An antibody Fv against a DsrE-like protein from Zymobacter

The starting design is an antibody Fv that sits on a Zymobacter DsrE-like protein mainly through CDR-H3, which lies against a helix and its neighbouring loops. All structures here are computed, and every statement about binding comes from a prediction of the interface, not a measurement.

Target: MAATSLLITLNHAPHGSAWAREGLEVALVAASLDQSVTLLLAGDGVFVALRGQEAGPLGQKGTLRMLEGLEMYDIGPIQVDKASLKARGLSSDHLIEGCVMCDARALLSRHANILVF

Starting design: VH: EVQLVESGGALVQPGRSLRLSCAASGFIFSKNVMHWVRQAPGKGLEWVSGIRGNGGTKGYADSVKGRFTISRDNAKNSLYLQVNSLRAEDTALYYCVKFPLFWSIKKSGSPFNSYWGQGTLVTVSS VL: DIVMTQFPLSLPVTPGEPASISCRSSQSSLDDDISNRLDWYLQKPGQSPQLLIYLISKLASGVPDRFSGSGSGTDFTLKISRVEAEDVGVYYCMQRGREKTFGQGTRLEIK

Co-folded model of the target and the binder:
Amino acid sequence: MAATSLLITLNHAPHGSAWAREGLEVALVAASLDQSVTLLLAGDGVFVALRGQEAGPLGQKGTLRMLEGLEMYDIGPIQVDKASLKARGLSSDHLIEGCVMCDARALLSRHANILVF
Amino acid sequence: EVQLVESGGALVQPGRSLRLSCAASGFIFSKNVMHWVRQAPGKGLEWVSGIRGNGGTKGYADSVKGRFTISRDNAKNSLYLQVNSLRAEDTALYYCVKFPLFWSIKKSGSPFNSYWGQGTLVTVSS
Amino acid sequence: DIVMTQFPLSLPVTPGEPASISCRSSQSSLDDDISNRLDWYLQKPGQSPQLLIYLISKLASGVPDRFSGSGSGTDFTLKISRVEAEDVGVYYCMQRGREKTFGQGTRLEIK
Repeated sequence: MAATSLLITLNHAPHGSAWAREGLEVALVAASLDQSVTLLLAGDGVFVALRGQEAGPLGQKGTLRMLEGLEMYDIGPIQVDKASLKARGLSSDHLIEGCVMCDARALLSRHANILVF
Repeated sequence: EVQLVESGGALVQPGRSLRLSCAASGFIFSKNVMHWVRQAPGKGLEWVSGIRGNGGTKGYADSVKGRFTISRDNAKNSLYLQVNSLRAEDTALYYCVKFPLFWSIKKSGSPFNSYWGQGTLVTVSS
Repeated sequence: DIVMTQFPLSLPVTPGEPASISCRSSQSSLDDDISNRLDWYLQKPGQSPQLLIYLISKLASGVPDRFSGSGSGTDFTLKISRVEAEDVGVYYCMQRGREKTFGQGTRLEIK
């Protein structure tokens, strides 16, 4: 059996749409129901993990509080697509501590349960 | 500043039970997954059990499943391990442990530090 | 069942010289929901373990930069660029998938 973790992929920035928030809500619910959850940030979703102040108050502030709520659920390191960071002129130094650079295609191929937001 | 203080270890006969306790201070206990790790005399480290911050999800090593129960009381900043049906191979120093978080949006309390108590000794001897 | 195997088990080193400790997992950490979830601990004589490195290569607070970690897949390495007397103890790798598993330990001694 492939990895049993639910892979939740965030492809959208925290501001300008509700996709990132909806993905994090699903992660919170899944974690609260004792599901193993892995977070993948790809495309514009890499902005979800940016350090510091950057987004409009609705988008970034809300998603950071949801990430804070997930800290206690033993969710593994946040997976961030390396190609997506590079394409946006970003590096790991721009991200919150604990993000891990990955190849999103490889990660997706190893999971049986994937939700994309 | 951070303290983890274990208690409840004793010399007991096989088949008996003990309740181990760990009092935590100096960090936000409820935000952290807590663990028990044991070390038999002269041997290496063995993870025993872990419990999520909200007390929901618990994990156990195969060697103790069905015999050991982890619990926590966040109002008292306390972690517990009920150890039942003890065997000679359960003889060990039992540590209360916080492993580093995998990630954090804030750095309050040094979330990437690991904290270990000094351990409480359980000796199981016939 | 993930087994972490350390190599060597005993490592005598002359002060000032480098040291290298290997850790191998019996399966990729990808099988345990993906992670670079490999940590290194040092247990000095008579003490509780202390964290040296987390997430394969990140130095814990207060750990000197003569310590470094690397690896991927199933193979991981801890290096000490110049061993000092205070580095004596037993080094453990530990994977933190859903189950947590320590290696059997590598005893580093000054020769």

Numbering is sequential along each chain, with binder residues marked heavy or light. At the centre, heavy Trp103 settles among target Leu67, Leu70, Pro77 and Ile78. Heavy Phe102 covers the target loop from Asp74 to Pro77, and heavy Ile105 leans on the helix. Around them, salt bridges join heavy Lys31 and Lys106 to target Glu68, light Lys100 to target Asp74, and light Lys58 to target Glu97. This design is the first incumbent.

With heavy I105D, the binder is predicted to underperform the incumbent. The isoleucine rests against target Leu64, Leu67 and Glu68, with its backbone hydrogen-bonded to target Glu71, whereas the aspartate holds no lasting contact. Heavy Trp103 also loses its hydrogen bonds to the target backbone, and new contacts elsewhere do not compensate. A carboxylate is probably unwelcome on a leucine patch edged with glutamates.

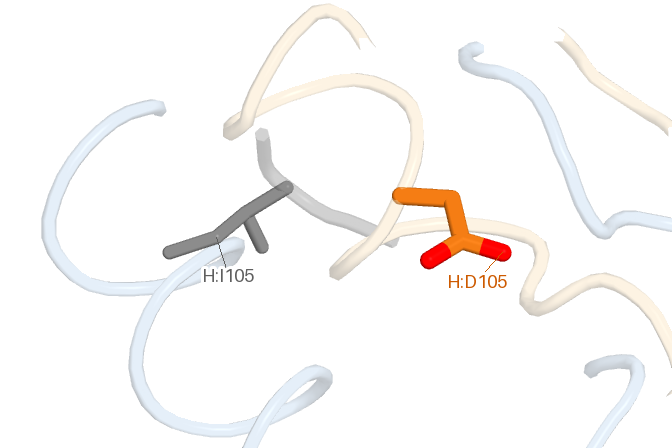
Heavy I105D, with the old binder overlaid on the new pose, the old side chain gray and the new one orange; target residues, blue in close-ups, are too distant to be drawn here. These views use one predicted model apiece and draw its polar contacts as dashes; the text goes by what most predictions agree on, which may be fewer bonds.

Predicted binding after light L30F is essentially unchanged. This CDR-L1 leucine only grazes target Ala3 and Arg110, and the phenylalanine finds no steady partner, so there seems little to lose or gain. The leucine stays.

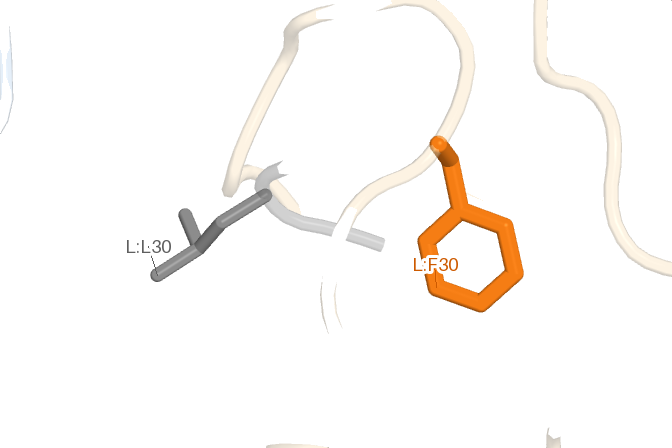
Light L30F, with the old binder overlaid on the new pose and no target residue near enough to draw.

Modelled binding strength for heavy F112L + light L55P is lower than for the incumbent. Heavy Leu112 in CDR-H3 still meets target Glu97, but the proline in CDR-L2 gives up a faint contact with target Pro77 and Gly98, and heavy Phe102 leaves target Asp74. Either the smaller side chain or the proline's backbone constraint could be responsible, and neither is kept.

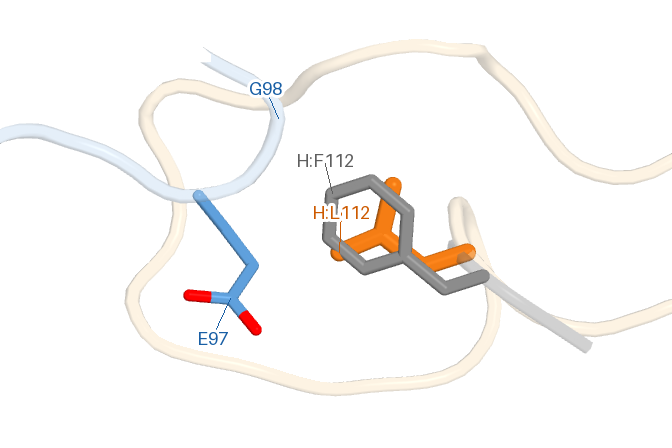
Heavy F112L beside target Glu97 and Gly98.

In the heavy S104N + light R37Q candidate, predicted recognition of the target is poorer. Heavy Asn104 keeps the backbone hydrogen bond with target Glu97 but loses the serine's bond to target Glu71. Light Gln37 still touches target Pro77, although it removes a positive charge near an acidic surface. The bridge from light Lys58 to target Glu97 also goes. Weaker polar pairing is a plausible cause, and the pair is dropped.

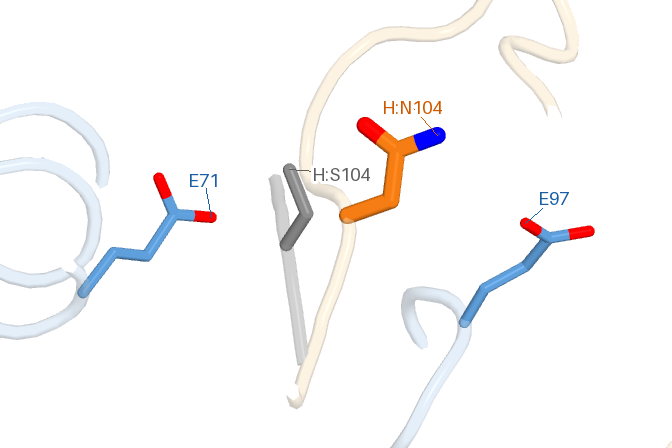
Heavy S104N with target Glu71 and Glu97.

With heavy F102P + light D33E, the binder is expected to perform like the incumbent. The proline retains target Gly76 and Pro77 but releases Asp74 and Ile75, and light Lys100 loses its salt bridge. Light position 33 goes from skimming target Ser36 and Thr38 to no stable contact. Added packing by heavy Trp103 and light Leu30 may offset the losses. The incumbent stands.

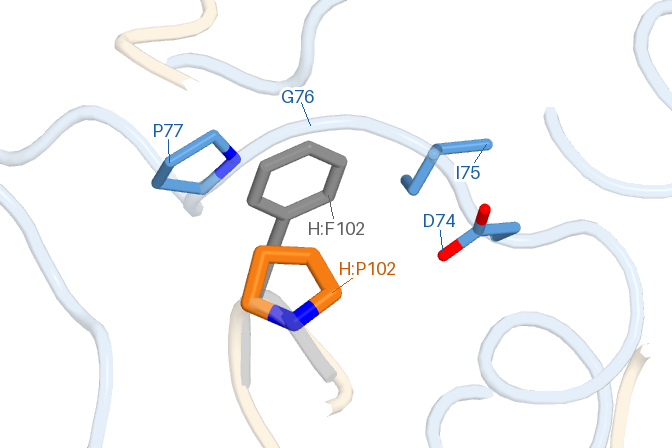
Heavy F102P against target Asp74, Ile75, Gly76 and Pro77.

Predicted binding after heavy K58M + heavy L101A is improved. In CDR-H2, the lysine has no settled contact, while the methionine lies against target Asp74. In CDR-H3, the alanine surrenders only a marginal touch on target Glu71. Heavy Asn54 also gains a hydrogen bond to target Tyr73. The benefit could come from the new packing, from a less crowded CDR-H3, or from both. This candidate becomes the incumbent.

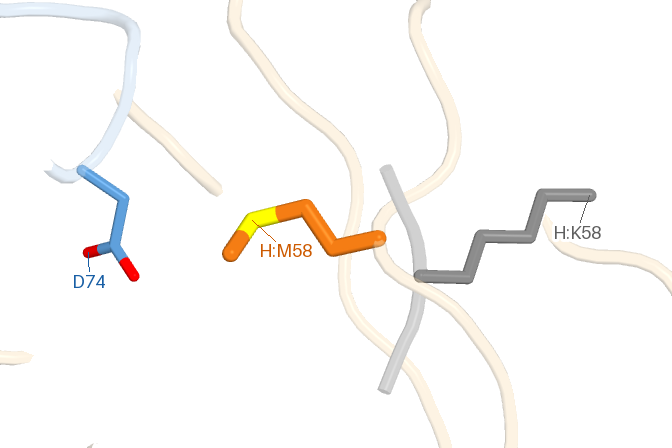
Heavy K58M next to target Asp74.

Computed binding strength for heavy F112G + light K100R is lower than for the incumbent. The arginine in CDR-L3 preserves the salt bridge to target Asp74, but the glycine abandons the ring's contact with target Glu97 and Gly98. Heavy Pro111 now meets that glutamate, while heavy Asn54 loses its hydrogen bond. I suspect the missing ring and a looser loop, though the arginine cannot be excluded. Both are discarded.

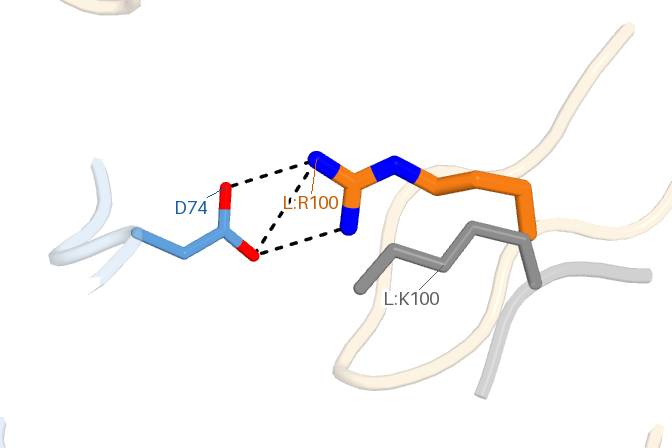
Light K100R next to target Asp74.

In the heavy R52F + heavy I105L candidate, modelled recognition is intact. The phenylalanine in CDR-H2 forfeits a salt bridge to target Asp34 but lies against target Tyr73 and Asp74. The leucine extends its position's packing from target Glu68 to Leu67, Glu71 and Ile96. Broader packing may balance the lost charge pair, and the incumbent is retained.

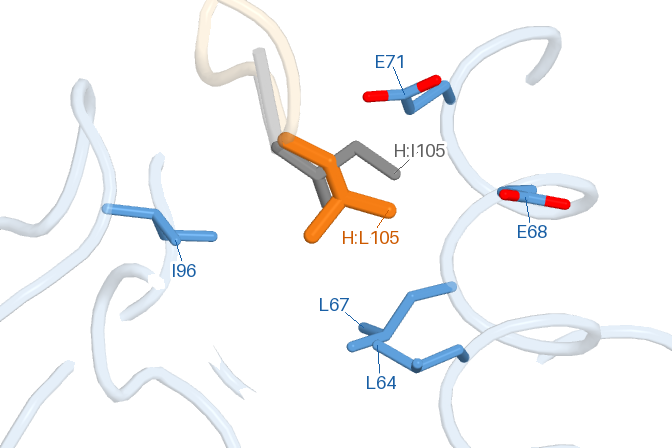
Heavy I105L among target Leu64, Leu67, Glu68, Glu71 and Ile96.

With heavy K31L + heavy F112Y, the binder is predicted to underperform the incumbent by a wide margin. The CDR-H1 lysine's salt bridge to target Glu68 gives way to a leucine that scarcely reaches target Glu68 and Met72. The tyrosine stays on target Glu97 and hydrogen-bonds to its backbone, but leaves Gly98. The lost bridge is the obvious suspect, yet the earlier pairs that replace heavy Phe112 also fare worse, so both may contribute. Neither is carried forward.

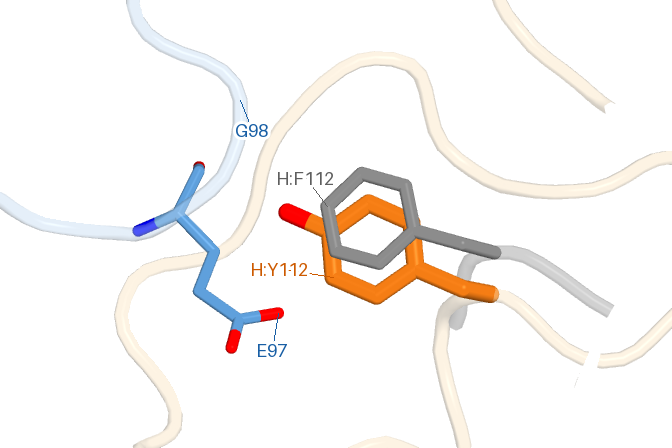
Heavy F112Y beside target Glu97 and Gly98.

Predicted binding after heavy W103F is improved. The smaller ring gives up the tryptophan's hydrogen bonds to the backbone of target Ile75 and Gly76, along with contact to Leu67 and Pro77. It keeps target Leu70, Glu71, Ile78 and Gly98 and now rests against Ile75. As a lone replacement it earns the credit, and I infer that fit matters more than hydrogen bonding in this largely nonpolar pocket. It joins the incumbent.

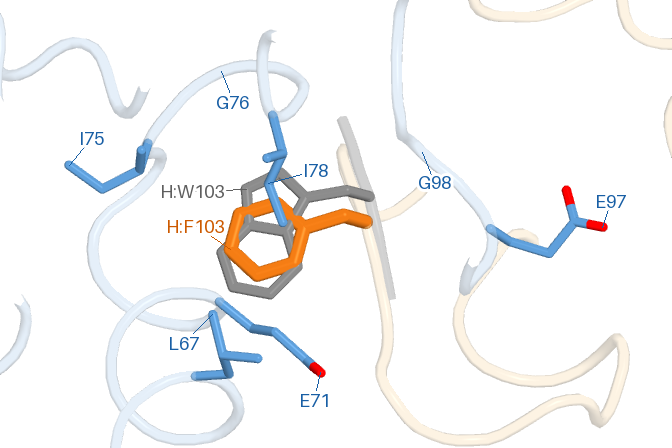
Heavy W103F among target Leu67, Glu71, Ile75, Gly76, Ile78, Glu97 and Gly98.

Modelled binding strength for heavy R52Y seems level with the incumbent. The tyrosine turns the salt bridge with target Asp34 into a hydrogen bond and loses the bond to the backbone of target Tyr73, while lying against both Tyr73 and Asp74. A positive charge appears dispensable here, but the arginine stays.

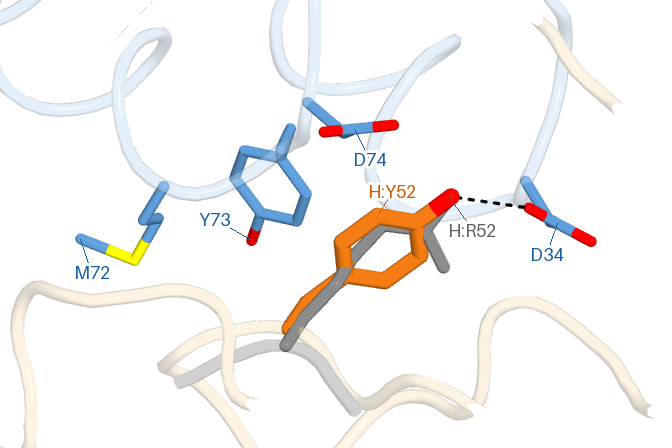
Heavy R52Y with target Asp34, Met72, Tyr73 and Asp74.

In the heavy K106R + light N36D candidate, predicted recognition is about the same. Heavy Lys106 by now only brushes target Glu68, and the arginine instead bridges to target Glu71, which loses its hydrogen bond to the backbone of heavy Ile105. Light position 36 meets target Val100 either way. This looks like an even exchange, and it is not adopted.

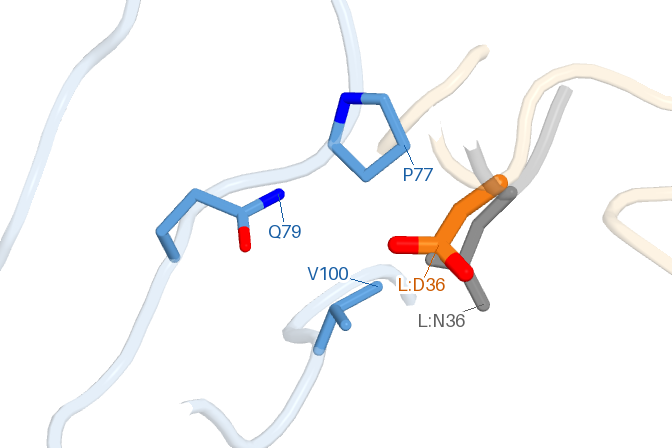
Light N36D near target Pro77, Gln79 and Val100.

With heavy S30W + heavy I105V, the binder is predicted to outperform the incumbent. The CDR-H1 serine has no regular partner, whereas the tryptophan reaches target Met72, whose flexible, sulfur-bearing side chain suits an aromatic face. The valine reproduces the isoleucine's contacts on the helix. Elsewhere, heavy Lys31 adds packing against target Glu68 and light Arg37 bonds to the backbone of target Asp74, while heavy Val33 and light Asn36 lose some contact. The tryptophan is the likelier contributor, though it is not tested alone. Both are carried forward.

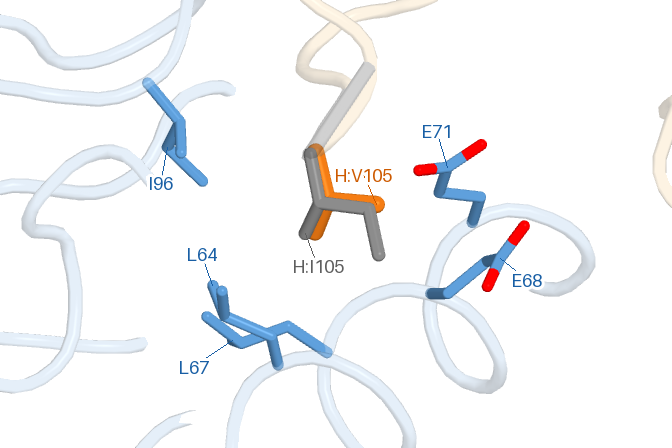
Heavy I105V among target Leu64, Leu67, Glu68, Glu71 and Ile96.

Computed binding after heavy R52K + heavy V105I is essentially unchanged. The lysine keeps the bridge to target Asp34 and the packing against Tyr73, without the bond to its backbone. The restored isoleucine touches the same residues as the valine, which supports, without proving, the idea that heavy Trp30 supplies the preceding gain. The incumbent remains.

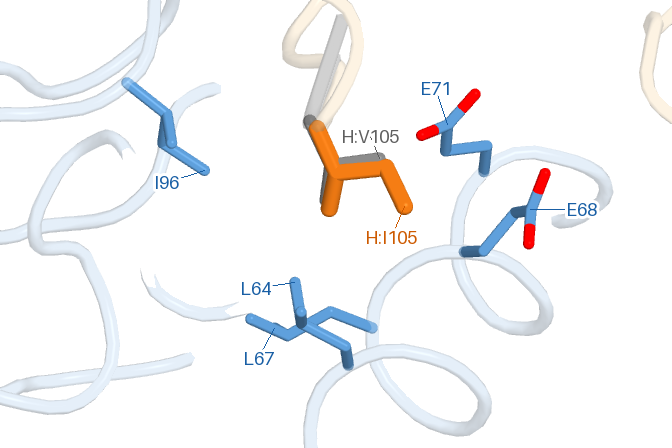
Heavy V105I among target Leu64, Leu67, Glu68, Glu71 and Ile96.

Predicted binding strength for heavy K107R seems level with the incumbent. This CDR-H3 lysine lies at the fringe of target Arg51 and Glu97. The arginine comes up against target Arg51, where repulsion between like charges may cancel the added contact. The lysine is kept.

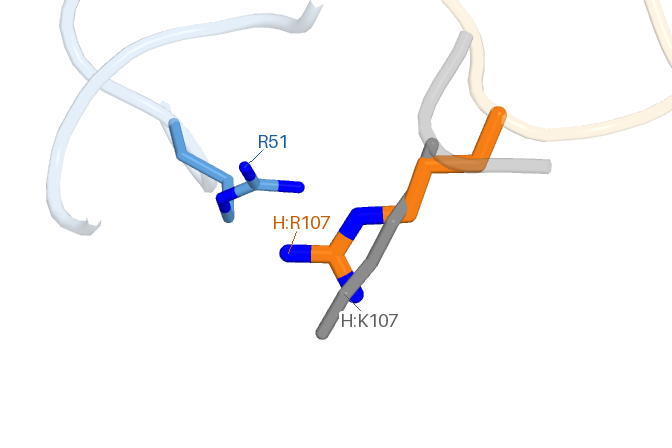
Heavy K107R beside target Arg51.

The best design overall carries heavy S30W + K58M + L101A + W103F + I105V, with the light chain unchanged, and is predicted to bind far better than the start, with a confidently modelled interface.

Final design: VH: EVQLVESGGALVQPGRSLRLSCAASGFIFWKNVMHWVRQAPGKGLEWVSGIRGNGGTMGYADSVKGRFTISRDNAKNSLYLQVNSLRAEDTALYYCVKFPAFFSVKKSGSPFNSYWGQGTLVTVSS VL: DIVMTQFPLSLPVTPGEPASISCRSSQSSLDDDISNRLDWYLQKPGQSPQLLIYLISKLASGVPDRFSGSGSGTDFTLKISRVEAEDVGVYYCMQRGREKTFGQGTRLEIK

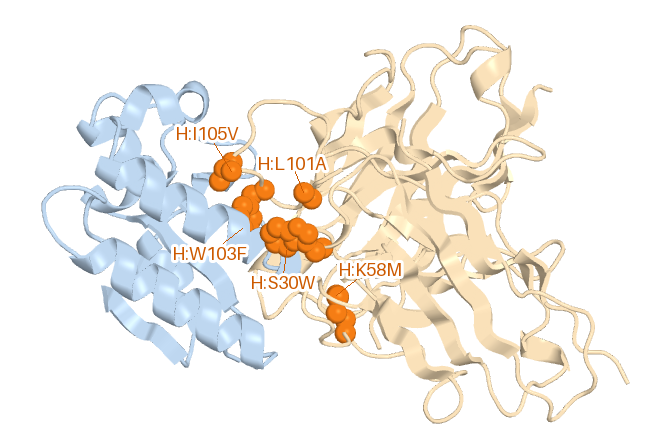
The whole final complex, with the target pale blue, the binder pale orange and the side chains that differ from the start as orange spheres.

The predictions favor a nonpolar CDR-H3 core with positive charges around it. Heavy 103 does better as phenylalanine than as tryptophan against target Leu70, Ile75 and Ile78. Heavy 105 wants an aliphatic side chain on the helix, with valine, isoleucine and leucine all apparently acceptable. At the edges, heavy Trp30 on target Met72 and heavy Met58 on target Asp74 each belong to a favored pair, the latter with heavy Ala101. Heavy 52 tolerates basic or aromatic residues.

The clearest thing to avoid is aspartate at heavy 105. On the less certain evidence of paired replacements, the predictions also favor keeping heavy Lys31 opposite target Glu68, heavy Phe112 against target Glu97, serine at heavy 104 and light Arg37 by target Asp74, and keeping proline out of light 55.